A tryptophan sits on a helix at one end of this site on the GCN5 N-acetyltransferase of Pontibacillus halophilus. Beside it run a leucine-rich helical face and the edge of a β-sheet. The starting design was a 66-residue minibinder with a helix and two strands.

Target sequence: MRSAHPKDGKDVLNFTKTMLQEADYLITKPTEYLVPLRREKRMIKQFMYARGRLFLLLFHETRLVGMLDLMNSSRKRLSHVADIGMSIDSAYQNLGLGRLLLQHARAWAEAHPTIEKLALEVFKQNEQAIHLYTSLGFVQEGEKKQAVKLEDGTYDSLIQMGRSVLKGGRLDE

Starting binder sequence: DEDEEDEEFEEEFFREFQELFEELRELLQKLVKKKGIPPGHFTLYVIDYDGFRMFEPFKLSDSDVS

This is the structural model for those sequences.
């Protein structure tokens, strides 16, 4: 049981930085999320509304077992696209957690005033994740060959996948 | 201060993540029983425009499987 929750702007900022530094597969560096300490409520509103950001974090005791990060581009012409990152602890994979996180992130995006498309990148070797994303309506849009150098010195591709966001509807089947 | 559109978005957002919390709880309870996932406290954090929300930890234990 956690005894304390960050409730002010300073605690929220520090916790967010710690979580971003500890999460695997981060596309965005933690320094890109650094904002001068300000009033917590106004900073958070600007953070989410201007950037369209969502984090979902599932812990078992103190261990992070599931994470989803959704963030739209800071460039205005690209801000209708939100990029998703997701990581599930290996002991919890293929048990439905990823699907639940993605379905609810999609619904969040469907209610968002400006997001119109979801995009993600996935290792080509991660066939299970590609299958999951395909089952949720994502389609391959491209491949970045040799985009990842693995620990053993071999390479993998990043598959670029996307899907449209359905506005005004929550037709979840 | 807030337009009616902002208030409606906040209500839908809160309802959506309350649903996620309940679905996660149900899934994890099943997984503890079926797949040998360790019991203990599971905590969901949601970080969004309202800042930082934590849904109450739910405990899954062997005594809850009877």
């Amino acid at each position: 049981m956690r005894s304390a929750h960050p409730k002010d702007g300073k605690d929220v900022l520090n916790f967010t930085k710690t979580m971003l530094q500890e999460a695997d597969y981060l596309i965005t560096k933690p320094t890109e999320y650094l904002v001068p300490l300000r009033r917590e409520k106004r900073m958070i509103k600007q953070f989410m509304y201007a950037r369209g950001r969502l984090f979902l974090l599932l812990f078992h005791e103190t261990r992070l077992v599931g994470m989803l990060d959704l963030m739209n581009s800071s460039r205005k012409r690209l801000s209708h696209v939100a990029d998703i990152g997701m990581s599930i602890d290996s002991a919890y994979q293929n048990l439905g957690l990823g699907r639940l996180l993605l379905q609810h992130a999609r619904a969040w995006a469907e209610a968002h005033p400006t997001i119109e498309k979801l995009a993600l990148e996935v290792f080509k070797q991660n066939e299970q994740a590609i299958h999951l994303y395909t089952s949720l309506g994502f389609v391959q849009e491209g491949e970045k060959k040799q985009a990842v150098k693995l620990e053993d010195g071999t390479y993998d591709s990043l598959i670029q996948m996307g899907r449209s966001v359905l506005k005004g509807g929550r037709l979840d089947e | 201060d807030e337009d009616e559109e902002d208030e409606e978005f906040e209500e839908e957002f809160f309802r959506e993540f309350q649903e996620l919390f309940e679905e996660l709880r149900e899934l994890l309870q099943k997984l503890v029983k079926k797949k040998g996932i360790p019991p203990g406290h599971f905590t969901l954090y949601v970080i969004d425009y309202d800042g930082f929300r934590m849904f109450e930890p739910f405990k899954l234990s062997d005594s809850d499987v009877s």

All structures here were predicted, and every verdict on binding was computed from those models, not measured.

At the start, the binder's helix lay along the target's Trp108, His104, Leu100 and Leu95, while its first strand paired with the target's Phe55 to Glu61. A script chose the changes, making each set on the running best, initially the starting design. All changes were to the binder.

The first design combined Leu24→Glu, Gly40→Arg and Tyr45→Arg, and scored far below the start. The model could not place it with confidence. Binder Leu24 had rested on target Leu58, and binder Tyr45 on target Arg2, Leu57 and Phe59, while the glycine had only grazed target His60 and Glu61. Putting charges on two largely nonpolar contacts was a plausible cause, though the three changes could not be separated.

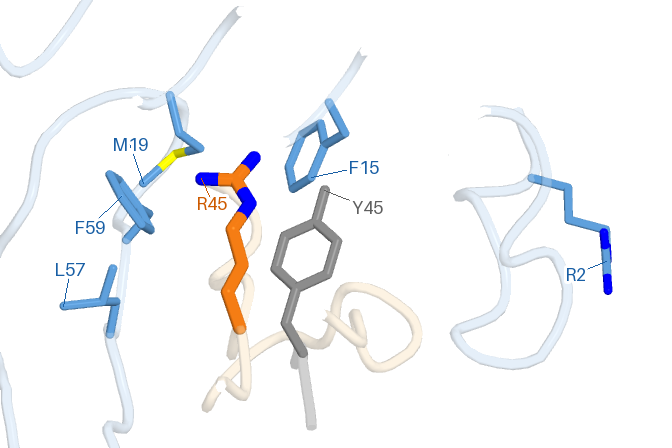
Tyr45→Arg near target Arg2, Leu57 and Phe59, with the old side chain gray, the new one orange and target residues blue. The close-ups each come from a single predicted structure, whose polar contacts are dashed; the text goes by what most predictions agree on, which may be fewer bonds.

With Phe17→Leu and Leu20→Ile, the binder was predicted to bind more weakly. Its Phe17 had reached target Leu54, Leu56 and Trp108, but leucine met only target His104. At binder position 20, isoleucine traded target Leu56 and Leu100 for Gln103, keeping His104. The pose shifted and binder Glu16 came near the like-charged target Glu110. The original pair seemed better shaped for the hydrophobic surface between the target's helix and sheet.

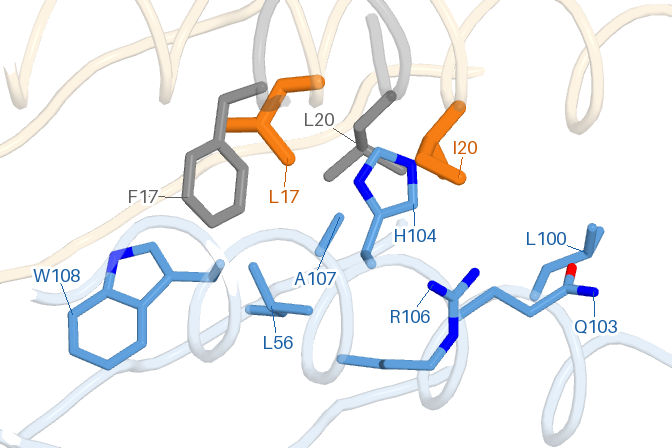
Phe17→Leu and Leu20→Ile among target Leu56, Leu100, Gln103, His104 and Trp108.

A design with Asp6→Ile, Leu44→Phe and Gly51→Phe scored about level with the start and was not kept. Binder Leu44 had only brushed the target, whereas phenylalanine reached target Leu56, Leu57, Leu58, Leu101 and His104. The other two positions contributed little contact. In the shifted pose, however, binder Phe17 lost target Leu54 and Leu56, and binder Leu20 lost target Leu100, so gains and losses may have cancelled.

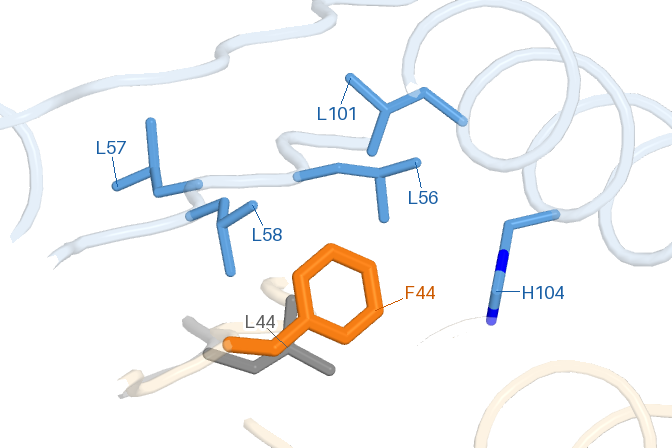
Leu44→Phe with target Leu56, Leu57, Leu58, Leu101 and His104.

Glu23→Ile, Ile47→Ala and Asp50→Pro made the binder much less likely to bind, by the model. No reliable pose emerged. Binder Glu23 had hydrogen-bonded to target His104, which an isoleucine side chain cannot do. Binder Ile47 had leaned on target Phe55, and alanine offers less surface and favors strands less. Binder Asp50 had made no lasting contact, though proline might have strained its loop.

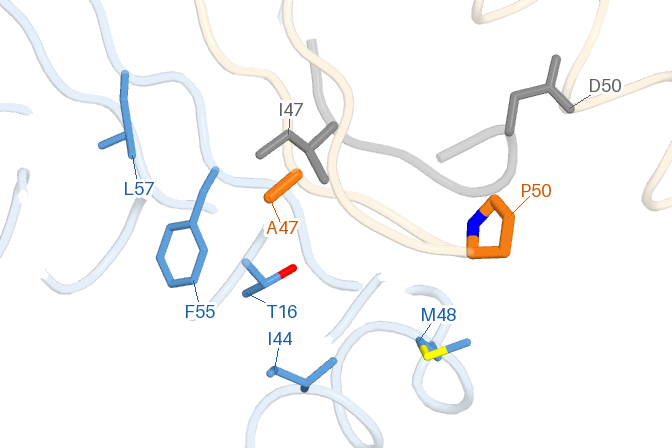
Ile47→Ala and Asp50→Pro near target Thr16, Met48, Phe55 and Leu57.

Next came Tyr45→Ile and Tyr49→Trp, which scored below the start. The isoleucine kept the backbone bond to target Leu57 and the contact with Phe59, and now met target Phe15 and Thr16. The tryptophan reached target Arg51, Trp108 and His112, where tyrosine had only skimmed Met48. Yet binder Phe17 left target Leu54 and Leu56, and binder Glu23 lost its bond to target His104. The new contacts apparently did not make up for these.

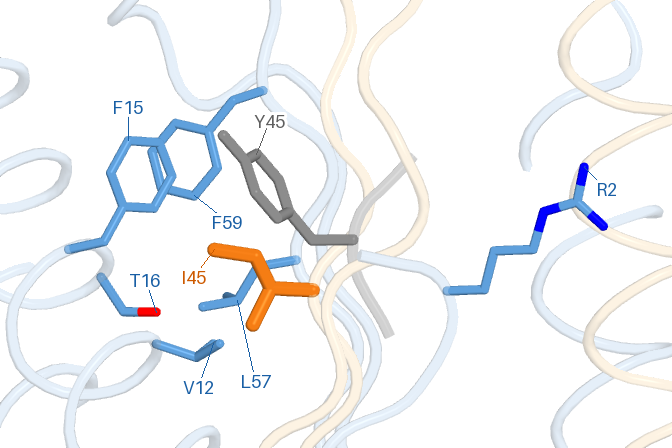
Tyr45→Ile with target Arg2, Phe15, Thr16, Leu57 and Phe59.

The conservative pair Glu12→Asp and Ile37→Leu was predicted to weaken binding. Binder position 12 stayed clear of the target, and position 37 touched target Tyr92 either way, so the local contacts did not explain the result. The pose did move, taking binder Phe17 off target Leu54 and Leu56, and binder Leu20 off target Leu100.

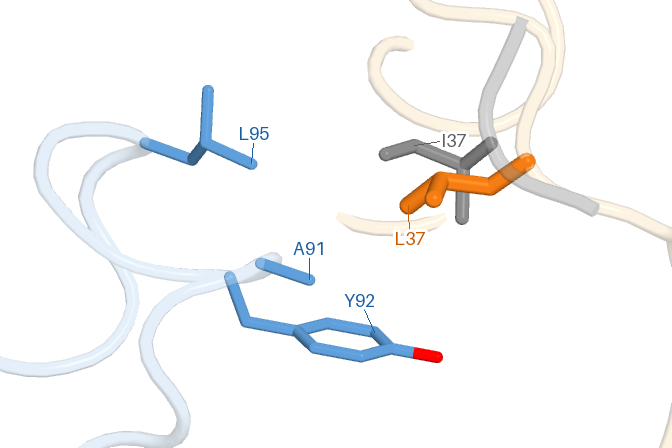
Ile37→Leu beside target Ala91, Tyr92 and Leu95.

The design carrying Gly40→Lys and Phe42→Tyr fell far below the start in score. The model found no dependable arrangement for it. Binder Phe42 had lain against target His60 and Tyr92, and Gly40 sat in the loop just before the binder's pairing strand. Either the added hydroxyl or the loss of glycine's backbone freedom could have been responsible.

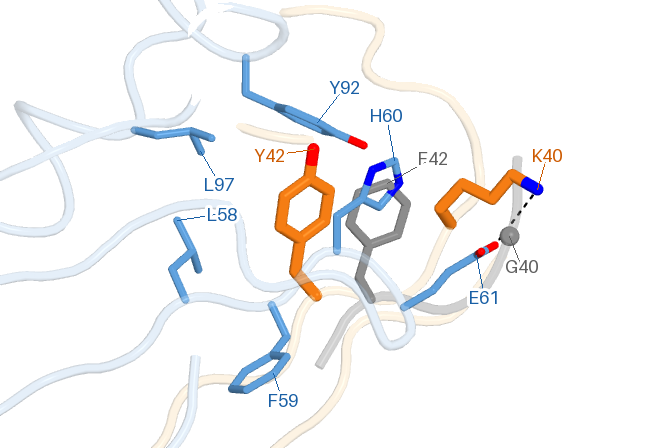
Gly40→Lys and Phe42→Tyr near target His60, Glu61 and Tyr92.

After Phe17→Tyr, Leu44→Ile and Ile47→Leu, the binder was less likely to bind, by the model. Like leucine earlier, tyrosine at binder position 17 touched only target His104, giving up Leu54, Leu56 and Trp108. Its hydroxyl may have suited that nonpolar spot poorly. Binder position 44 remained marginal, and Leu47 kept its hold on target Phe55 while adding Met48. The shifted pose also lost hydrogen bonds to target His104 and His60.

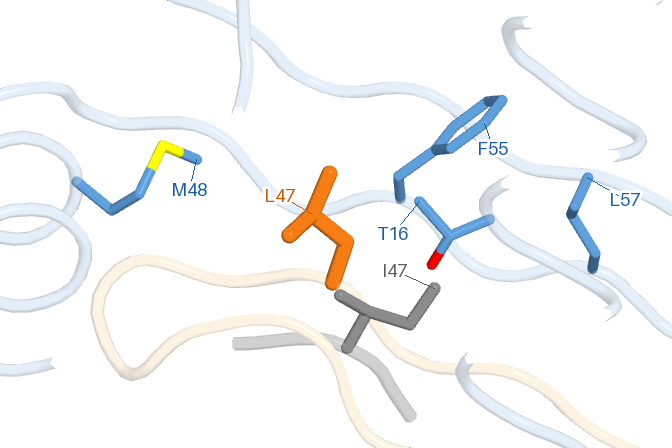
Ile47→Leu with target Thr16, Met48, Phe55 and Leu57.

His41→Lys with Phe42→Tyr was predicted to bind more tightly and became the running best. The lysine kept the histidine's backbone bonds to target Glu61. The tyrosine retained target His60 and Tyr92, added Leu58, and hydrogen-bonded to Tyr92, although binder Pro38 lost its bond to target His60. A ring with a polar tip seemed to suit this spot, but neither change was tested alone. The result also pointed to Gly40→Lys as the likelier problem in the earlier Tyr42 design.

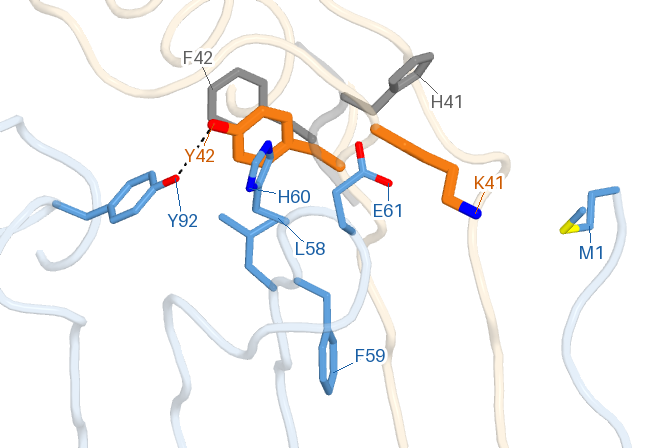
His41→Lys and Phe42→Tyr with target Leu58, His60, Glu61 and Tyr92.

Adding Glu16→Asp, Pro39→Asp and Arg53→Pro gave a design that scored far below the running best. Binder Glu16 had hydrogen-bonded to target His104 and touched Ala107, while the shorter aspartate held no steady contact. Binder position 39 kept its backbone bond to target His60. The proline lost the arginine's contact with target Ser3 and may have disturbed the binder's second strand. As the pose moved, binder Phe17 also lost target Leu56.

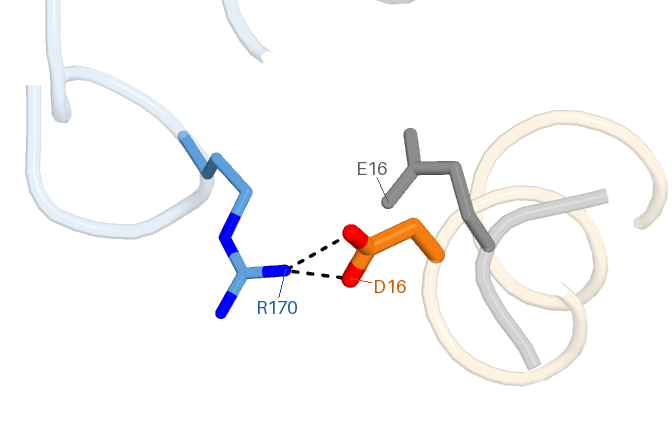
Glu16→Asp with target Arg170, the old binder laid onto the new pose.

Asp48→Thr, Tyr49→Ser and Lys59→Glu together scored above the running best and were carried forward. The aspartate and tyrosine had barely reached the target. In the new pose, binder Thr48 rested on target Trp108, and binder Ser49 hydrogen-bonded to the backbone of target Arg51 and Arg53, extending the strand pairing. Binder Phe52 also met target Leu20, while binder position 59 stayed out of contact. A strand-favoring threonine followed by a small polar residue probably let this end of the strand settle closer.

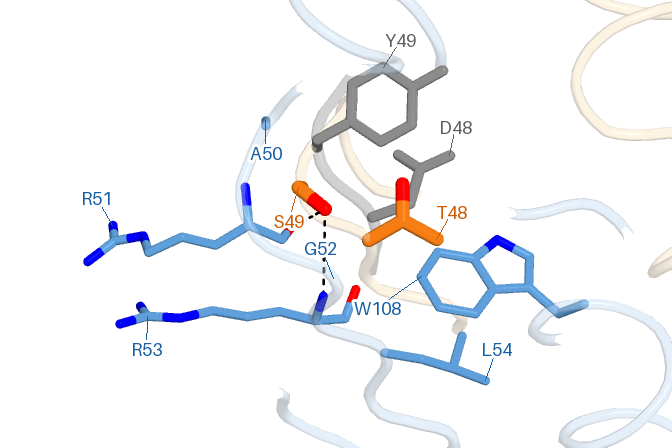
Asp48→Thr and Tyr49→Ser with target Arg51, Arg53 and Trp108, the old binder laid onto the new pose.

Weaker binding was predicted for Glu19→His with Leu24→Phe. The histidine lost the glutamate's faint contact with target His104. The phenylalanine kept target Leu58 and Leu100 and added Leu101 and His104, but the pose shifted. Binder Leu20 lost target Leu56, and binder Glu23 lost both target Leu100 and its bond to His104. The larger ring may have displaced its neighbors.

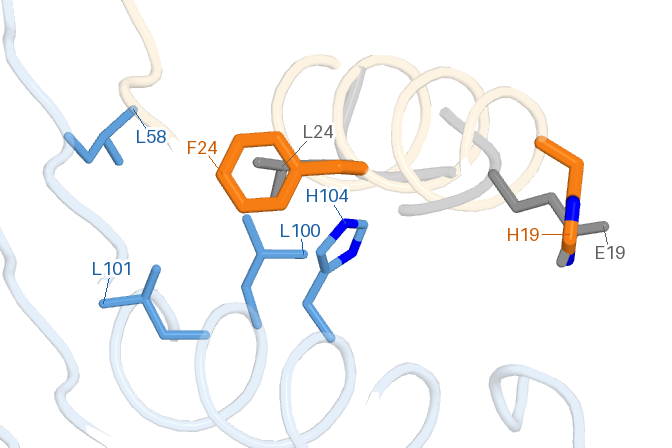
Glu19→His and Leu24→Phe with target Leu58, Leu100, Leu101 and His104, the old binder laid onto the new pose.

Pro39→Ala and Pro57→Val made the binder more likely to bind, by the model, and this design took over as the running best. The alanine kept the backbone bond to target His60, and binder position 57 had no steady contact before or after, so any benefit was probably indirect, perhaps from a freer backbone. In the adjusted pose, binder Leu44 took up target Leu58 as binder Leu24 and Leu28 released it. Binder Tyr45 gained target Phe15, and binder Ser49 settled against target Arg53.

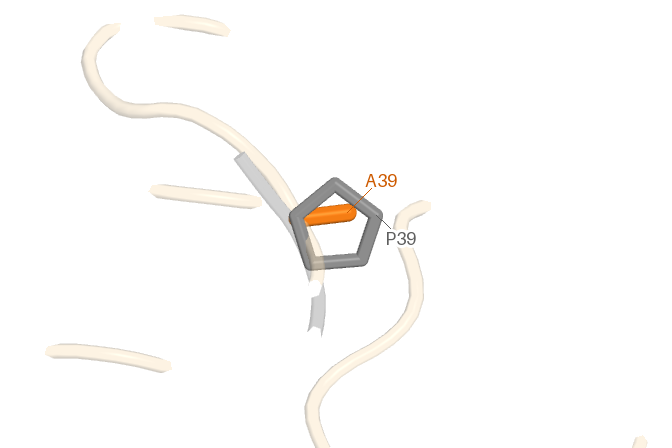
Pro39→Ala, with the old binder laid onto the new pose and no target residue near enough to draw.

A design with Ile47→Leu and Phe55→Pro scored below the running best. The leucine kept its packing and backbone bond with target Phe55 but lost the isoleucine's contact with target Thr16. Binder Phe55 had covered target Val12, whereas proline touched target Phe15. Both new residues favor strands less than the old ones, which may have outweighed the return of binder Leu24 and Leu28 to target Leu58.

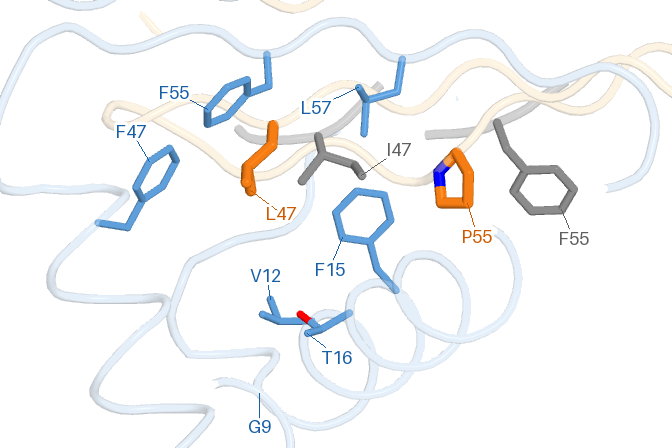
Ile47→Leu and Phe55→Pro near target Val12, Phe15, Thr16 and Phe55.

With Leu20→Ile and Asp50→Met, predicted binding weakened. Isoleucine at binder position 20 kept target Leu100 and His104 but, as before, missed Leu56, suggesting that leucine's shape reached the sheet better. Binder position 50 only grazed target Met48 in either form. In the shifted pose, binder Glu23 lost target Leu100 and binder Phe55 lost target Val12.

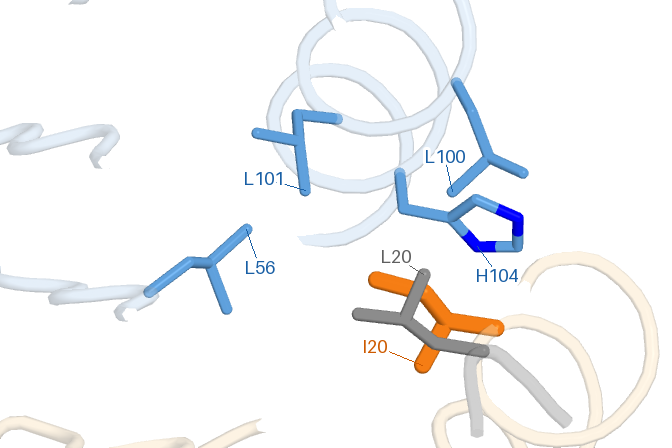
Leu20→Ile among target Leu56, Leu100, Leu101 and His104.

Leu27→Ser and Phe55→Pro left the binder far less likely to bind, by the model. Binder Leu27 had covered target Gly96, while the small, polar serine met target Leu100 instead. The proline made no steady contact. The pose moved, costing binder Glu16 its hydrogen bond to target His104 and binder Leu20 its contact with target Leu100. The drop exceeded that of the previous Pro55 design, hinting that the serine added to the harm.

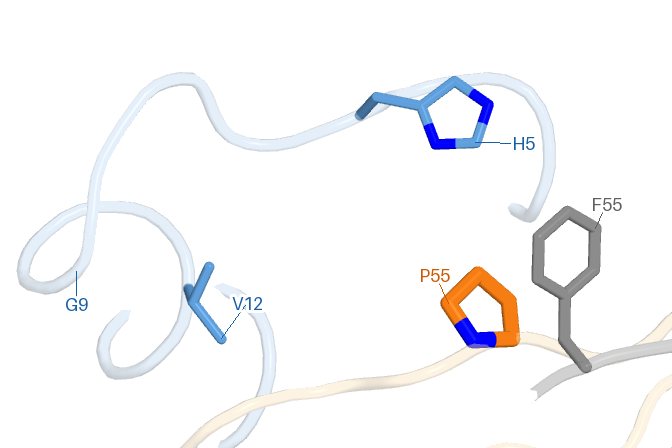
Phe55→Pro near target His5, Gly9 and Val12.

The pair Leu28→Ile and Ile37→Met scored far below the running best. Binder position 28 lost a faint contact with target Leu58, and the methionine still lay on target Tyr92. Elsewhere, binder Leu27 gained target Leu97 and binder Glu16 lost target Ala107. These small differences did not account for so large a drop.

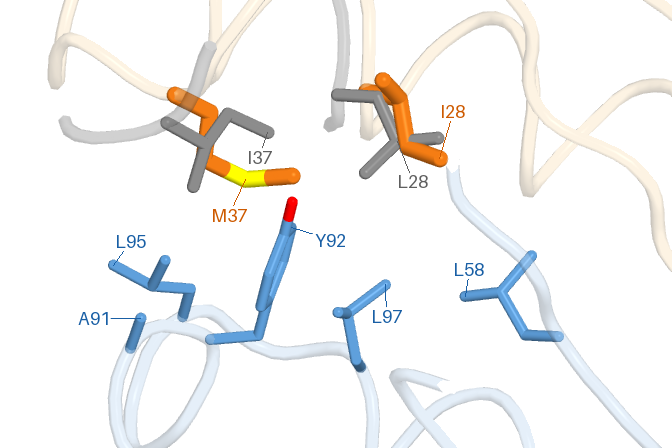
Leu28→Ile and Ile37→Met near target Leu58, Tyr92, Leu95 and Leu97.

The best design overall carried Pro39→Ala, His41→Lys, Phe42→Tyr, Asp48→Thr, Tyr49→Ser, Pro57→Val and Lys59→Glu. It scored far above the start, and its interface was modelled with confidence.

Final binder sequence: DEDEEDEEFEEEFFREFQELFEELRELLQKLVKKKGIPAGKYTLYVITSDGFRMFEVFELSDSDVS

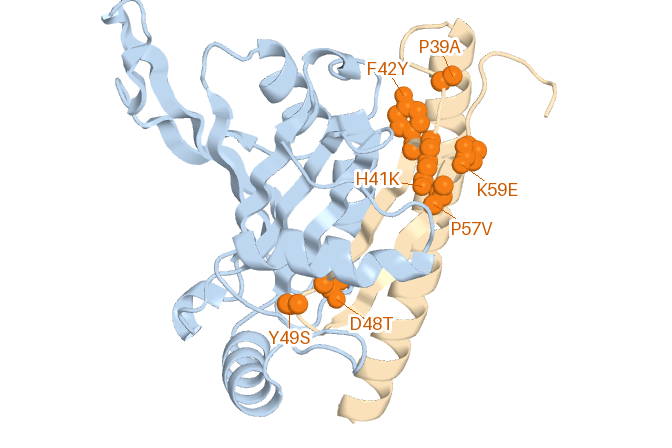
The final complex, with the target pale blue, the binder pale orange and the side chains that differ from the start as orange spheres.

The predictions favored a binder strand paired along the target's sheet edge from Arg53 to Glu61. On the binder, that meant tyrosine at 42 to bond with target Tyr92, tyrosine at 45 over target Phe15, Leu57 and Phe59, isoleucine at 47 on target Phe55, threonine at 48 against target Trp108, and serine at 49 to meet the target backbone. In the binder's helix, they favored phenylalanines at 13 and 17 against target Trp108, leucines at 20, 24, 27 and 31 along the hydrophobic face, and glutamates at 16 and 23 to hydrogen-bond with target His104.

Since changes always came in groups, these preferences remained inferences. The predictions disfavored designs that replaced binder Gly40 with a long basic residue, put proline in the second strand, or brought charge to the nonpolar contacts, and even close substitutes at binder positions 17, 20, 37 and 47 appeared only in lower-scoring designs. Larger side chains that gained contacts brought no predicted advantage when the binder's helix lost its hold on target Leu56 or His104.